Mutating a minibinder against a bacterial GIY-YIG domain protein

The starting design is a 70-residue, mostly helical minibinder that lays a short strand against a bacterial GIY-YIG domain-containing protein. All structures and binding effects here are computed predictions, not experimental findings.

Target: MIEPQAAIWEGGSGKQYKYWVYPLPHHFPSQLGNYIFAKTEGTQCLAVYIGEGDLEDRVSNHHRADCIRSKGATHIHARKNEDDRARKAEESDLLDGNPEAYEPTGCNVKPGG

Starting binder: QSPRAAAIERLSAADLDRLSQEVGRPLFEWLRRRSGATRKRAGILFTPADAREFFRENPAQFERQLAHLQ

Structure prediction before any mutation:
Amino acid sequence: MIEPQAAIWEGGSGKQYKYWVYPLPHHFPSQLGNYIFAKTEGTQCLAVYIGEGDLEDRVSNHHRADCIRSKGATHIHARKNEDDRARKAEESDLLDGNPEAYEPTGCNVKPGG
Amino acid sequence: QSPRAAAIERLSAADLDRLSQEVGRPLFEWLRRRSGATRKRAGILFTPADAREFFRENPAQFERQLAHLQ
């Protein structure tokens, strides 16, 4: 029996967030949440793209899909969250704590260049 | 074995997932130490078995999380 996997991520604030981990490709039903495309080094995961939105749309048809593939993402981490303000705050906190998600290392685009 | 230790061993994967949901930094730092993680900014993978071992070593955290389920 395969045990489900999870990951803990730390934001710039020092807050921890638990995400469920799925190998790519993965299909979510339409639901709002936070997500992280990631690649694995042993038990550590490196963020390739950090975002929020409708998980079905964002995971199946991402506008940065070519970059995400080229940077070697192997898994999608996700958690459901229907609170718009909380989702956006979590995304911002995780980007602050995981700046390698921005180009050139990852695929997030920095605001204002 | 103590009643608490027996209770930890009987937890299902779903129980462990619920109990680990809100532990936060103590679990994160424990996982980093056990895995030998070298990167400061990385997510850390874990399984229900890892969460069970965490509670074995940190029974006060187990009791704290049990209180949250009630």

The binder's strand, Gly43 to Phe46, pairs through its backbone with target Ala6, Ile8, Thr43 and Cys45. Its second and third helices cover target Ile8, Gln16, Lys18 and Trp20, while a loop reaches target Glu41, Gln44 and Glu100. Mutations always refer to the binder, and each variant is compared with its parent, the best design so far.

Problem 1. Is the binder predicted to bind better with Gly24Arg?

Solution. Yes, better, and this becomes the parent. Gly24, in the third helix, only grazes target Ile8 and Gln16. Arginine lies against target Gln16 and Tyr17 and hydrogen-bonds to the Gln16 backbone. Filling this space apparently outweighs losing hydrogen bonds to target Lys18 and a salt bridge to target Glu10.

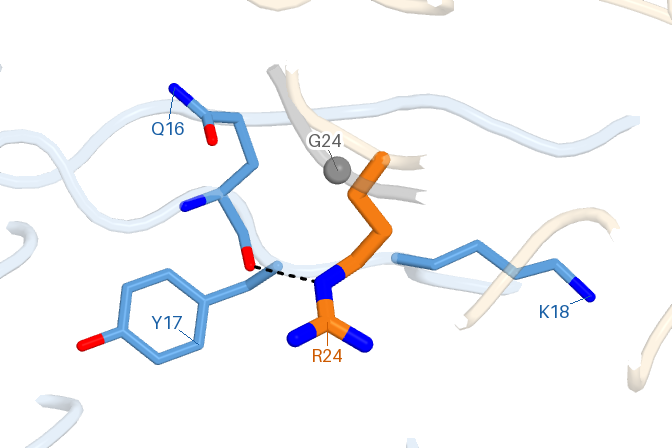
Gly24Arg near target Gln16, Tyr17 and Lys18, with the old side chain gray, the new one orange and target residues blue. Here and below, any dashes link polar atoms that lie close in one sampled model; some don't hold up in repeat predictions, and the text doesn't count them.

Problem 2. How does Asp17Glu/Ile44Met/Pro48Met rate for predicted binding?

Solution. Beneficial, most likely, and all three carry forward. Glu17, in the second helix, keeps the salt bridge to target Lys18 and adds a backbone hydrogen bond. Met44 preserves the strand pairing. Met48 trades packing against target Glu3 for a backbone hydrogen bond, and Ala49 bonds there too. No single mutation can be credited.

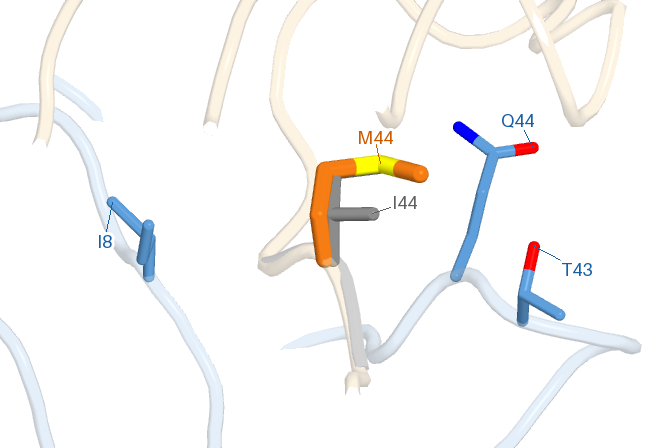
Ile44Met beside target Ile8, Thr43 and Gln44.

Problem 3. Which way does predicted affinity move with Ala42Asp/Leu45Ala/Ala49Leu?

Solution. Sharply downward, with no reliable bound structure. The parent's Leu45 nestles against target Val21, Thr43 and Cys45, and alanine would probably leave a hollow. Asp42 also brings charge to where alanine meets target Gln44, so the cause is uncertain.

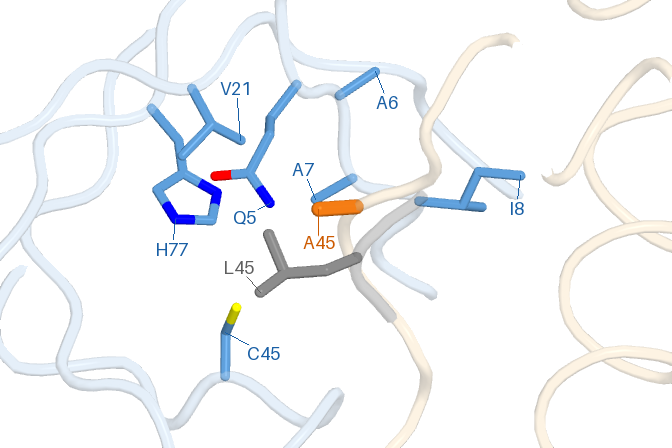
Leu45Ala laid onto the parent's pose, near target Ala6, Val21 and Cys45.

Problem 4. Does Arg41Tyr undermine the parent's predicted binding?

Solution. No, it keeps pace, and the parent stays. This loop arginine rests on target Pro99 and Glu100, forming a salt bridge with the latter. Tyrosine gives up the charge pair but extends the packing to target Asn98, which may compensate.

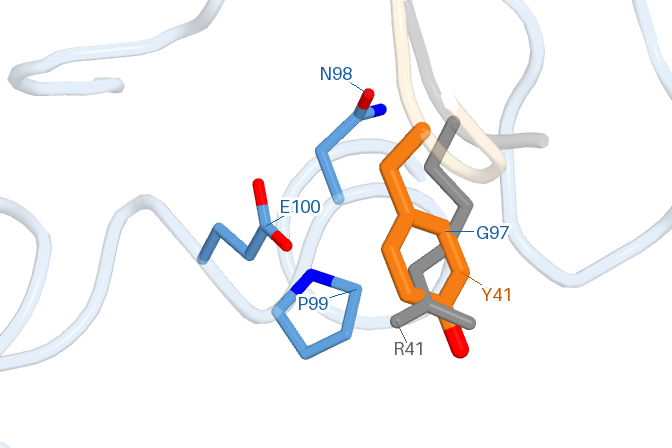
Arg41Tyr against target Asn98, Pro99 and Glu100.

Problem 5. Should Arg39Lys/Met44Asn/Leu45Phe make the binder bind better?

Solution. No, it is predicted to be far worse, and cannot be placed with confidence. Lys39 keeps the loop's charge, so the strand is the likelier problem. Asparagine is a poor strand former, and a rigid phenylalanine may not fit where leucine meets target Val21.

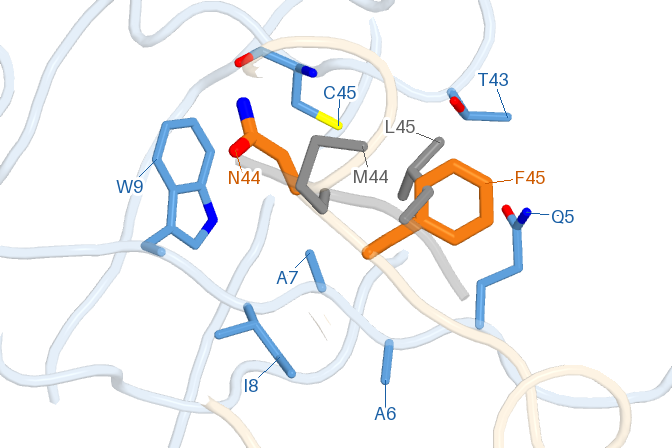
Met44Asn/Leu45Phe laid onto the parent's pose, near target Ile8, Thr43 and Cys45.

Problem 6. How does Gln21Arg/Arg25Lys/Arg41Tyr rate for predicted binding?

Solution. Neutral, most likely, so it is not kept. In the third helix, Arg21 only brushes target Lys18, as glutamine does, and Lys25 takes over the packing on target Gln16. Tyr41 repeats its earlier trade. Hydrogen bonds from binder Glu17 and Ser20 to target Lys18 disappear at little apparent cost.

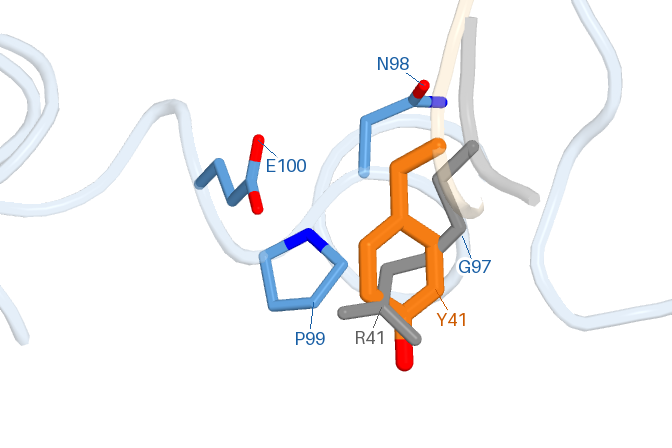
Arg41Tyr with target Gly97, Asn98, Pro99 and Glu100.

Problem 7. Which way does predicted affinity move with Arg4Gln/Leu11Phe/Met48Pro/Gln65Phe?

Solution. Upward, and this is the new parent. The restored Pro48, at the start of the fourth helix, exchanges a backbone hydrogen bond for packing on target Glu3 and Pro4. The other three positions make no lasting target contact. The second helix, though, gains contacts: Ala13 with target Pro4, and Leu16 and Glu17 with target Trp20, while hydrogen bonds to target Lys18 are lost. The helix may sit better, but the responsible mutation is unclear.

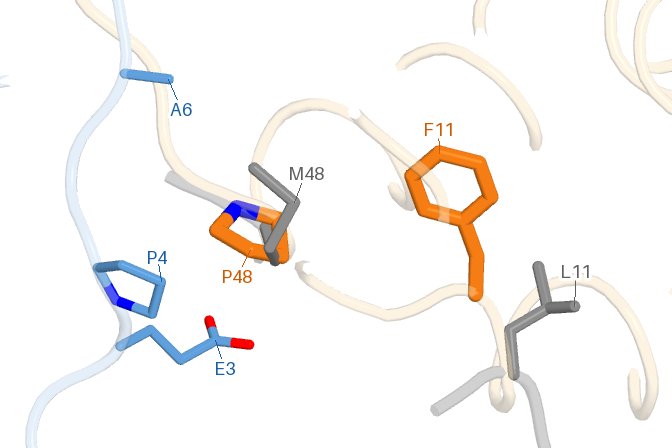
Leu11Phe/Met48Pro with target Glu3, Pro4 and Ala6.

Problem 8. Does Ala13Arg/Glu17Phe/Leu45Ile/Arg52Gln undermine predicted binding?

Solution. Yes, severely. Phe17 still touches target Trp20 but loses the hydrogen bond to it and the salt bridge to target Lys18. Gln52 gives up a salt bridge to target Glu3, and Ile45 no longer reaches target Val21. Arg13 adds packing on target Trp20, apparently too little to offset the lost charge pairs and packing.

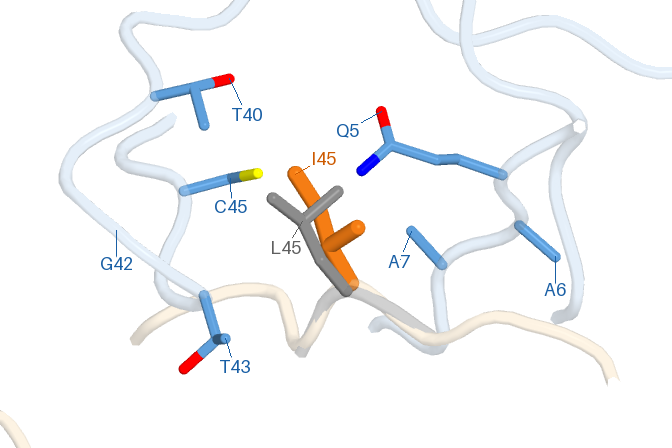
Leu45Ile among target Gln5, Thr40, Thr43 and Cys45.

Problem 9. Is binding expected to improve with Arg25Asn/Leu31Ala/Ala42Ser/Gly43Lys?

Solution. No, it is far worse, and no dependable complex emerges. Gly43 pairs backbone to backbone with target Cys45, where a long lysine may have no room. Asn25 and Ala31 could also weaken the third helix, so glycine's importance remains an inference.

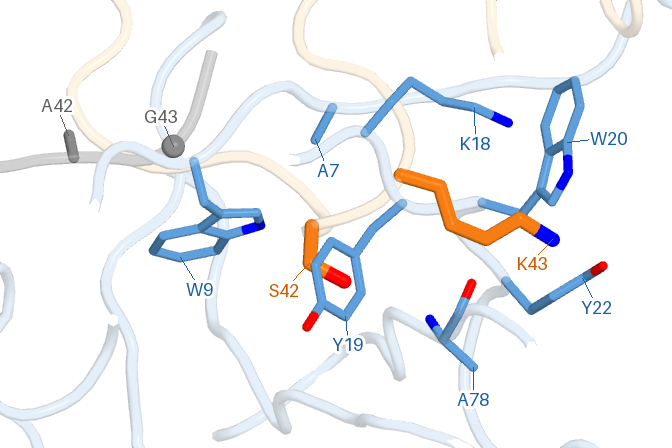
Ala42Ser/Gly43Lys laid onto the parent's pose, with target Ala7, Trp9, Lys18 and Trp20.

Problem 10. How does Ala42Met/Met44Phe/Ala49Leu rate for predicted binding?

Solution. Neutral, most likely, and the parent stands. Met42 reaches beyond target Gln44 to Leu46 and Asn98, while Phe44 keeps the strand paired. Against that, Leu49 loses the backbone bond to target Glu3, and binder Arg39 lets go of target Glu41 and Leu46. Gains and losses seem to cancel.

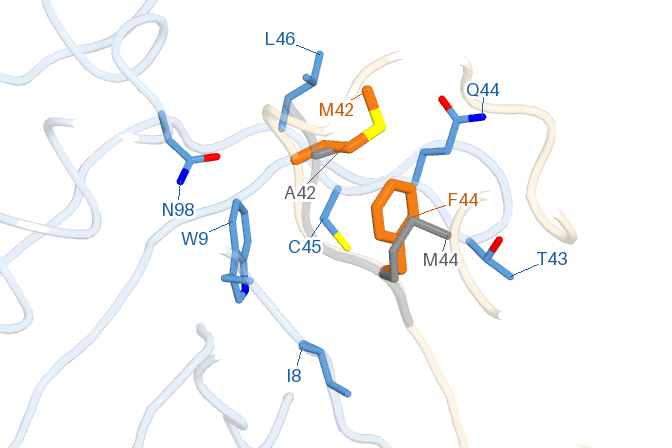
Ala42Met/Met44Phe near target Ile8, Gln44, Leu46 and Asn98.

Problem 11. Which way does predicted affinity move with Arg39Ala?

Solution. Nowhere; it stays put, as does the parent. Arginine forms a salt bridge with target Glu41, a backbone hydrogen bond to target Gln44 and packing on target Leu46. Alanine retains only faint contact. The loop's charge pair probably adds little, as is common when water can compete for it.

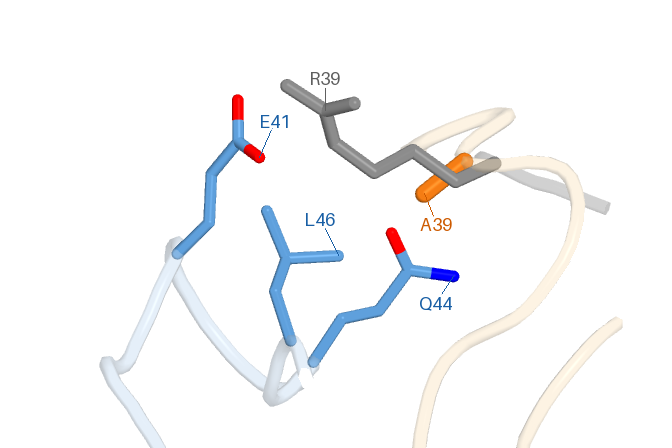
Arg39Ala beside target Glu41, Gln44 and Leu46.

Problem 12. Does Ala60Gly undermine predicted binding?

Solution. No, it keeps pace, without replacing the parent. Position 60, in the fifth helix, has no stable target contact before or after. Glycine can loosen a helix, but no effect shows here.

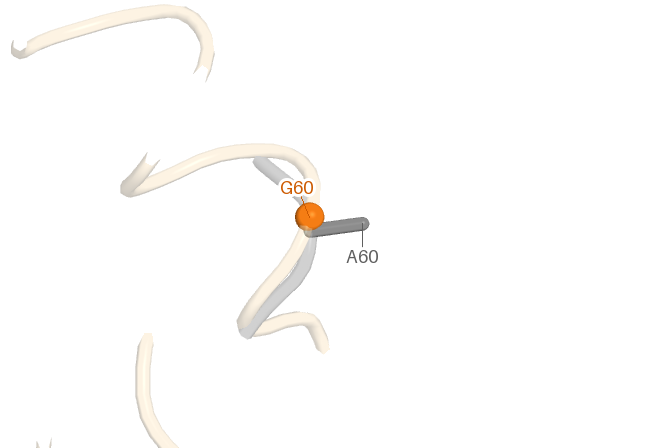
Ala60Gly, with no target residue close enough to draw.

Problem 13. Is the binder predicted to bind better with Glu17His/Gln21Leu/Arg39Val/Ala42Leu?

Solution. No, worse. His17 keeps only the packing on target Trp20, losing its polar links to that residue and to target Lys18. Leu21 cannot make the hydrogen bonds that Gln21 now forms with target Gln16. Val39 loses contact, while Leu42 gains target Cys45 and Leu46. Since position 39 tolerates alanine, the helices' polar losses are the likelier cause.

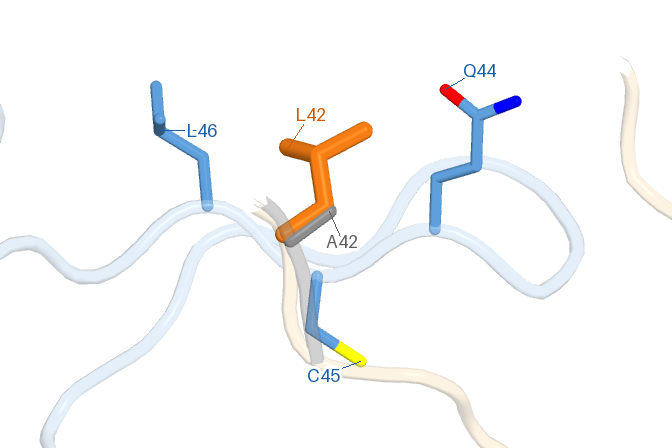
Ala42Leu against target Gln44, Cys45 and Leu46.

Problem 14. How does Arg39Val alone rate for predicted binding?

Solution. Neutral, most likely, so arginine stays. Valine rests on target Gln44 and Leu46 without the salt bridge to target Glu41. This suggests that the previous decline depends on the other mutations.

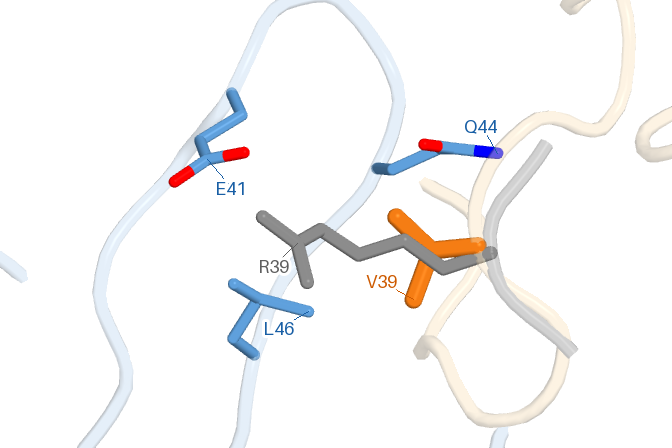
Arg39Val beside target Glu41, Gln44 and Leu46.

Problem 15. Which way does predicted affinity move with Glu17Phe/Phe28Lys/Met44Ala/Leu45Met?

Solution. Steeply downward, leaving no credible binding arrangement. The variant removes the charge facing target Lys18, replaces the ring covering target Ile8, and alters two strand residues. Any of these could contribute, and their effects cannot be separated.

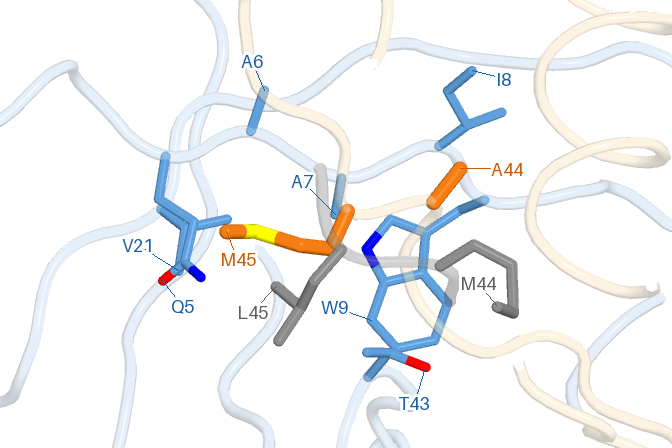
Met44Ala/Leu45Met laid onto the parent's pose, near target Ile8, Val21 and Thr43.

Problem 16. Does Leu16Lys/Arg24Ser/Arg25Met undermine predicted binding?

Solution. Yes, badly. Ser24 touches target Ile8 and Gln16 but loses the bond to the Gln16 backbone, and Met25 hardly reaches that residue. Lys16 still meets target Trp20, yet the second helix appears to shift. Binder Ala13 leaves target Pro4, and Glu17 swaps its bonds to target Lys18 and Trp20 for a salt bridge to target Arg79, evidently a poor substitute.

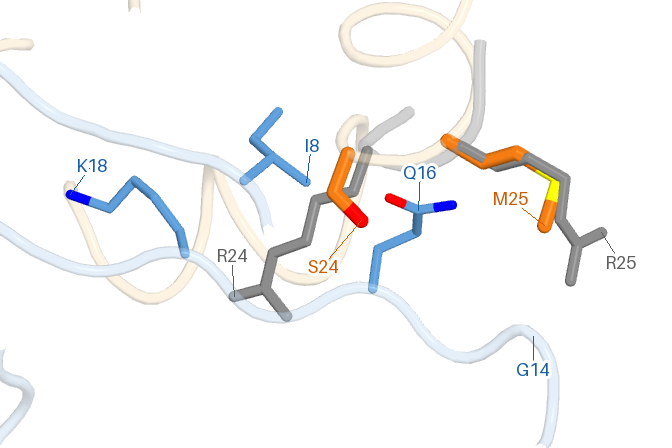
Arg24Ser/Arg25Met near target Ile8, Gly14, Gln16 and Lys18.

Problem 17. Should Glu17Asp/Arg24Leu/Phe28Arg/Leu45Ile make the binder bind better?

Solution. No, it is predicted to be about the same, and is not kept. Asp17 preserves the bonds to target Lys18 and Trp20. Leu24 exchanges a hydrogen bond for broader packing on target Ile8, Gln16 and Lys18, suggesting that bulk can serve there. Arg28 still covers target Ile8 and Glu10. This time Ile45 reaches target Val21, so isoleucine can be accommodated.

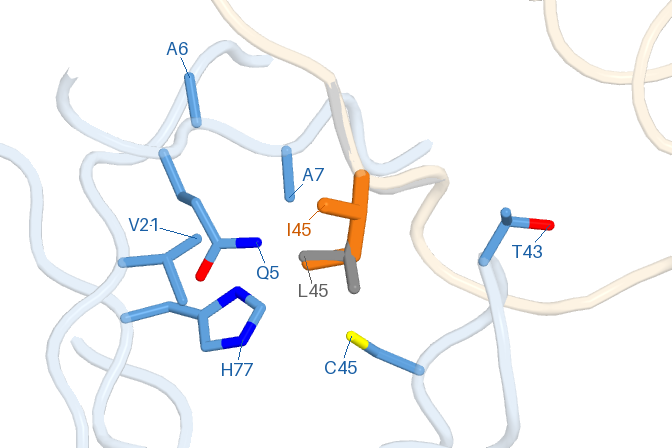
Leu45Ile among target Val21, Thr43 and Cys45.

Problem 18. How does Ala13Gly/Phe28Trp/Phe46Asn rate for predicted binding?

Solution. Very harmful, most likely, with no trustworthy bound structure. The parent's Phe46 spreads over target Ala6, Ala7, Ile8 and Lys18, a patch that small, polar asparagine would cover poorly. Gly13 may also loosen its helix and Trp28 may crowd target Ile8, so the blame could be shared.

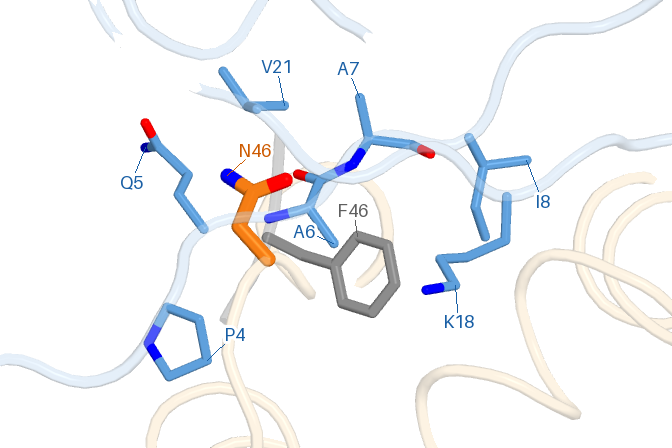
Phe46Asn laid onto the parent's pose, near target Ala6, Ala7, Ile8 and Lys18.

The best design overall is the variant from Problem 7, which carries Arg4Gln/Leu11Phe/Asp17Glu/Gly24Arg/Ile44Met/Gln65Phe relative to the start. It is predicted to bind far better than the starting design, with a confidently modelled interface.

Final binder: QSPQAAAIERFSAADLERLSQEVRRPLFEWLRRRSGATRKRAGMLFTPADAREFFRENPAQFERFLAHLQ

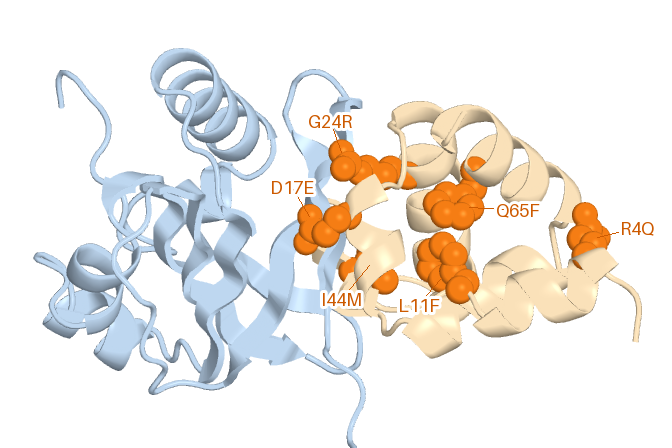
The final complex, with the target pale blue, the binder pale orange and side chains that differ from the start as orange spheres.

The predictions favor a binder whose strand pairs with the target's backbone and covers the neighboring nonpolar surface. That means glycine at binder position 43, a sizeable hydrophobic residue at 44, leucine or possibly isoleucine at 45 against target Val21, and phenylalanine at 46 over target Ala6 to Ile8. Variants that shrink these side chains, make them polar, or enlarge 43 or 45 all fare badly, although always alongside other mutations.

On the binder's helices, the predictions favor an acid at 17 for target Lys18 and Trp20, and a substantial side chain at 24 against target Gln16, with arginine there the only gain traced to one mutation. The best design also has Leu16 on target Trp20, Gln21 bonded to target Gln16, Phe28 over target Ile8, and Pro48 and Arg52 at target Glu3. Loop positions 39 and 41 are permissive, and their salt bridges appear individually dispensable. The main things to avoid are disrupting the strand's packing and losing the charge pair with target Lys18.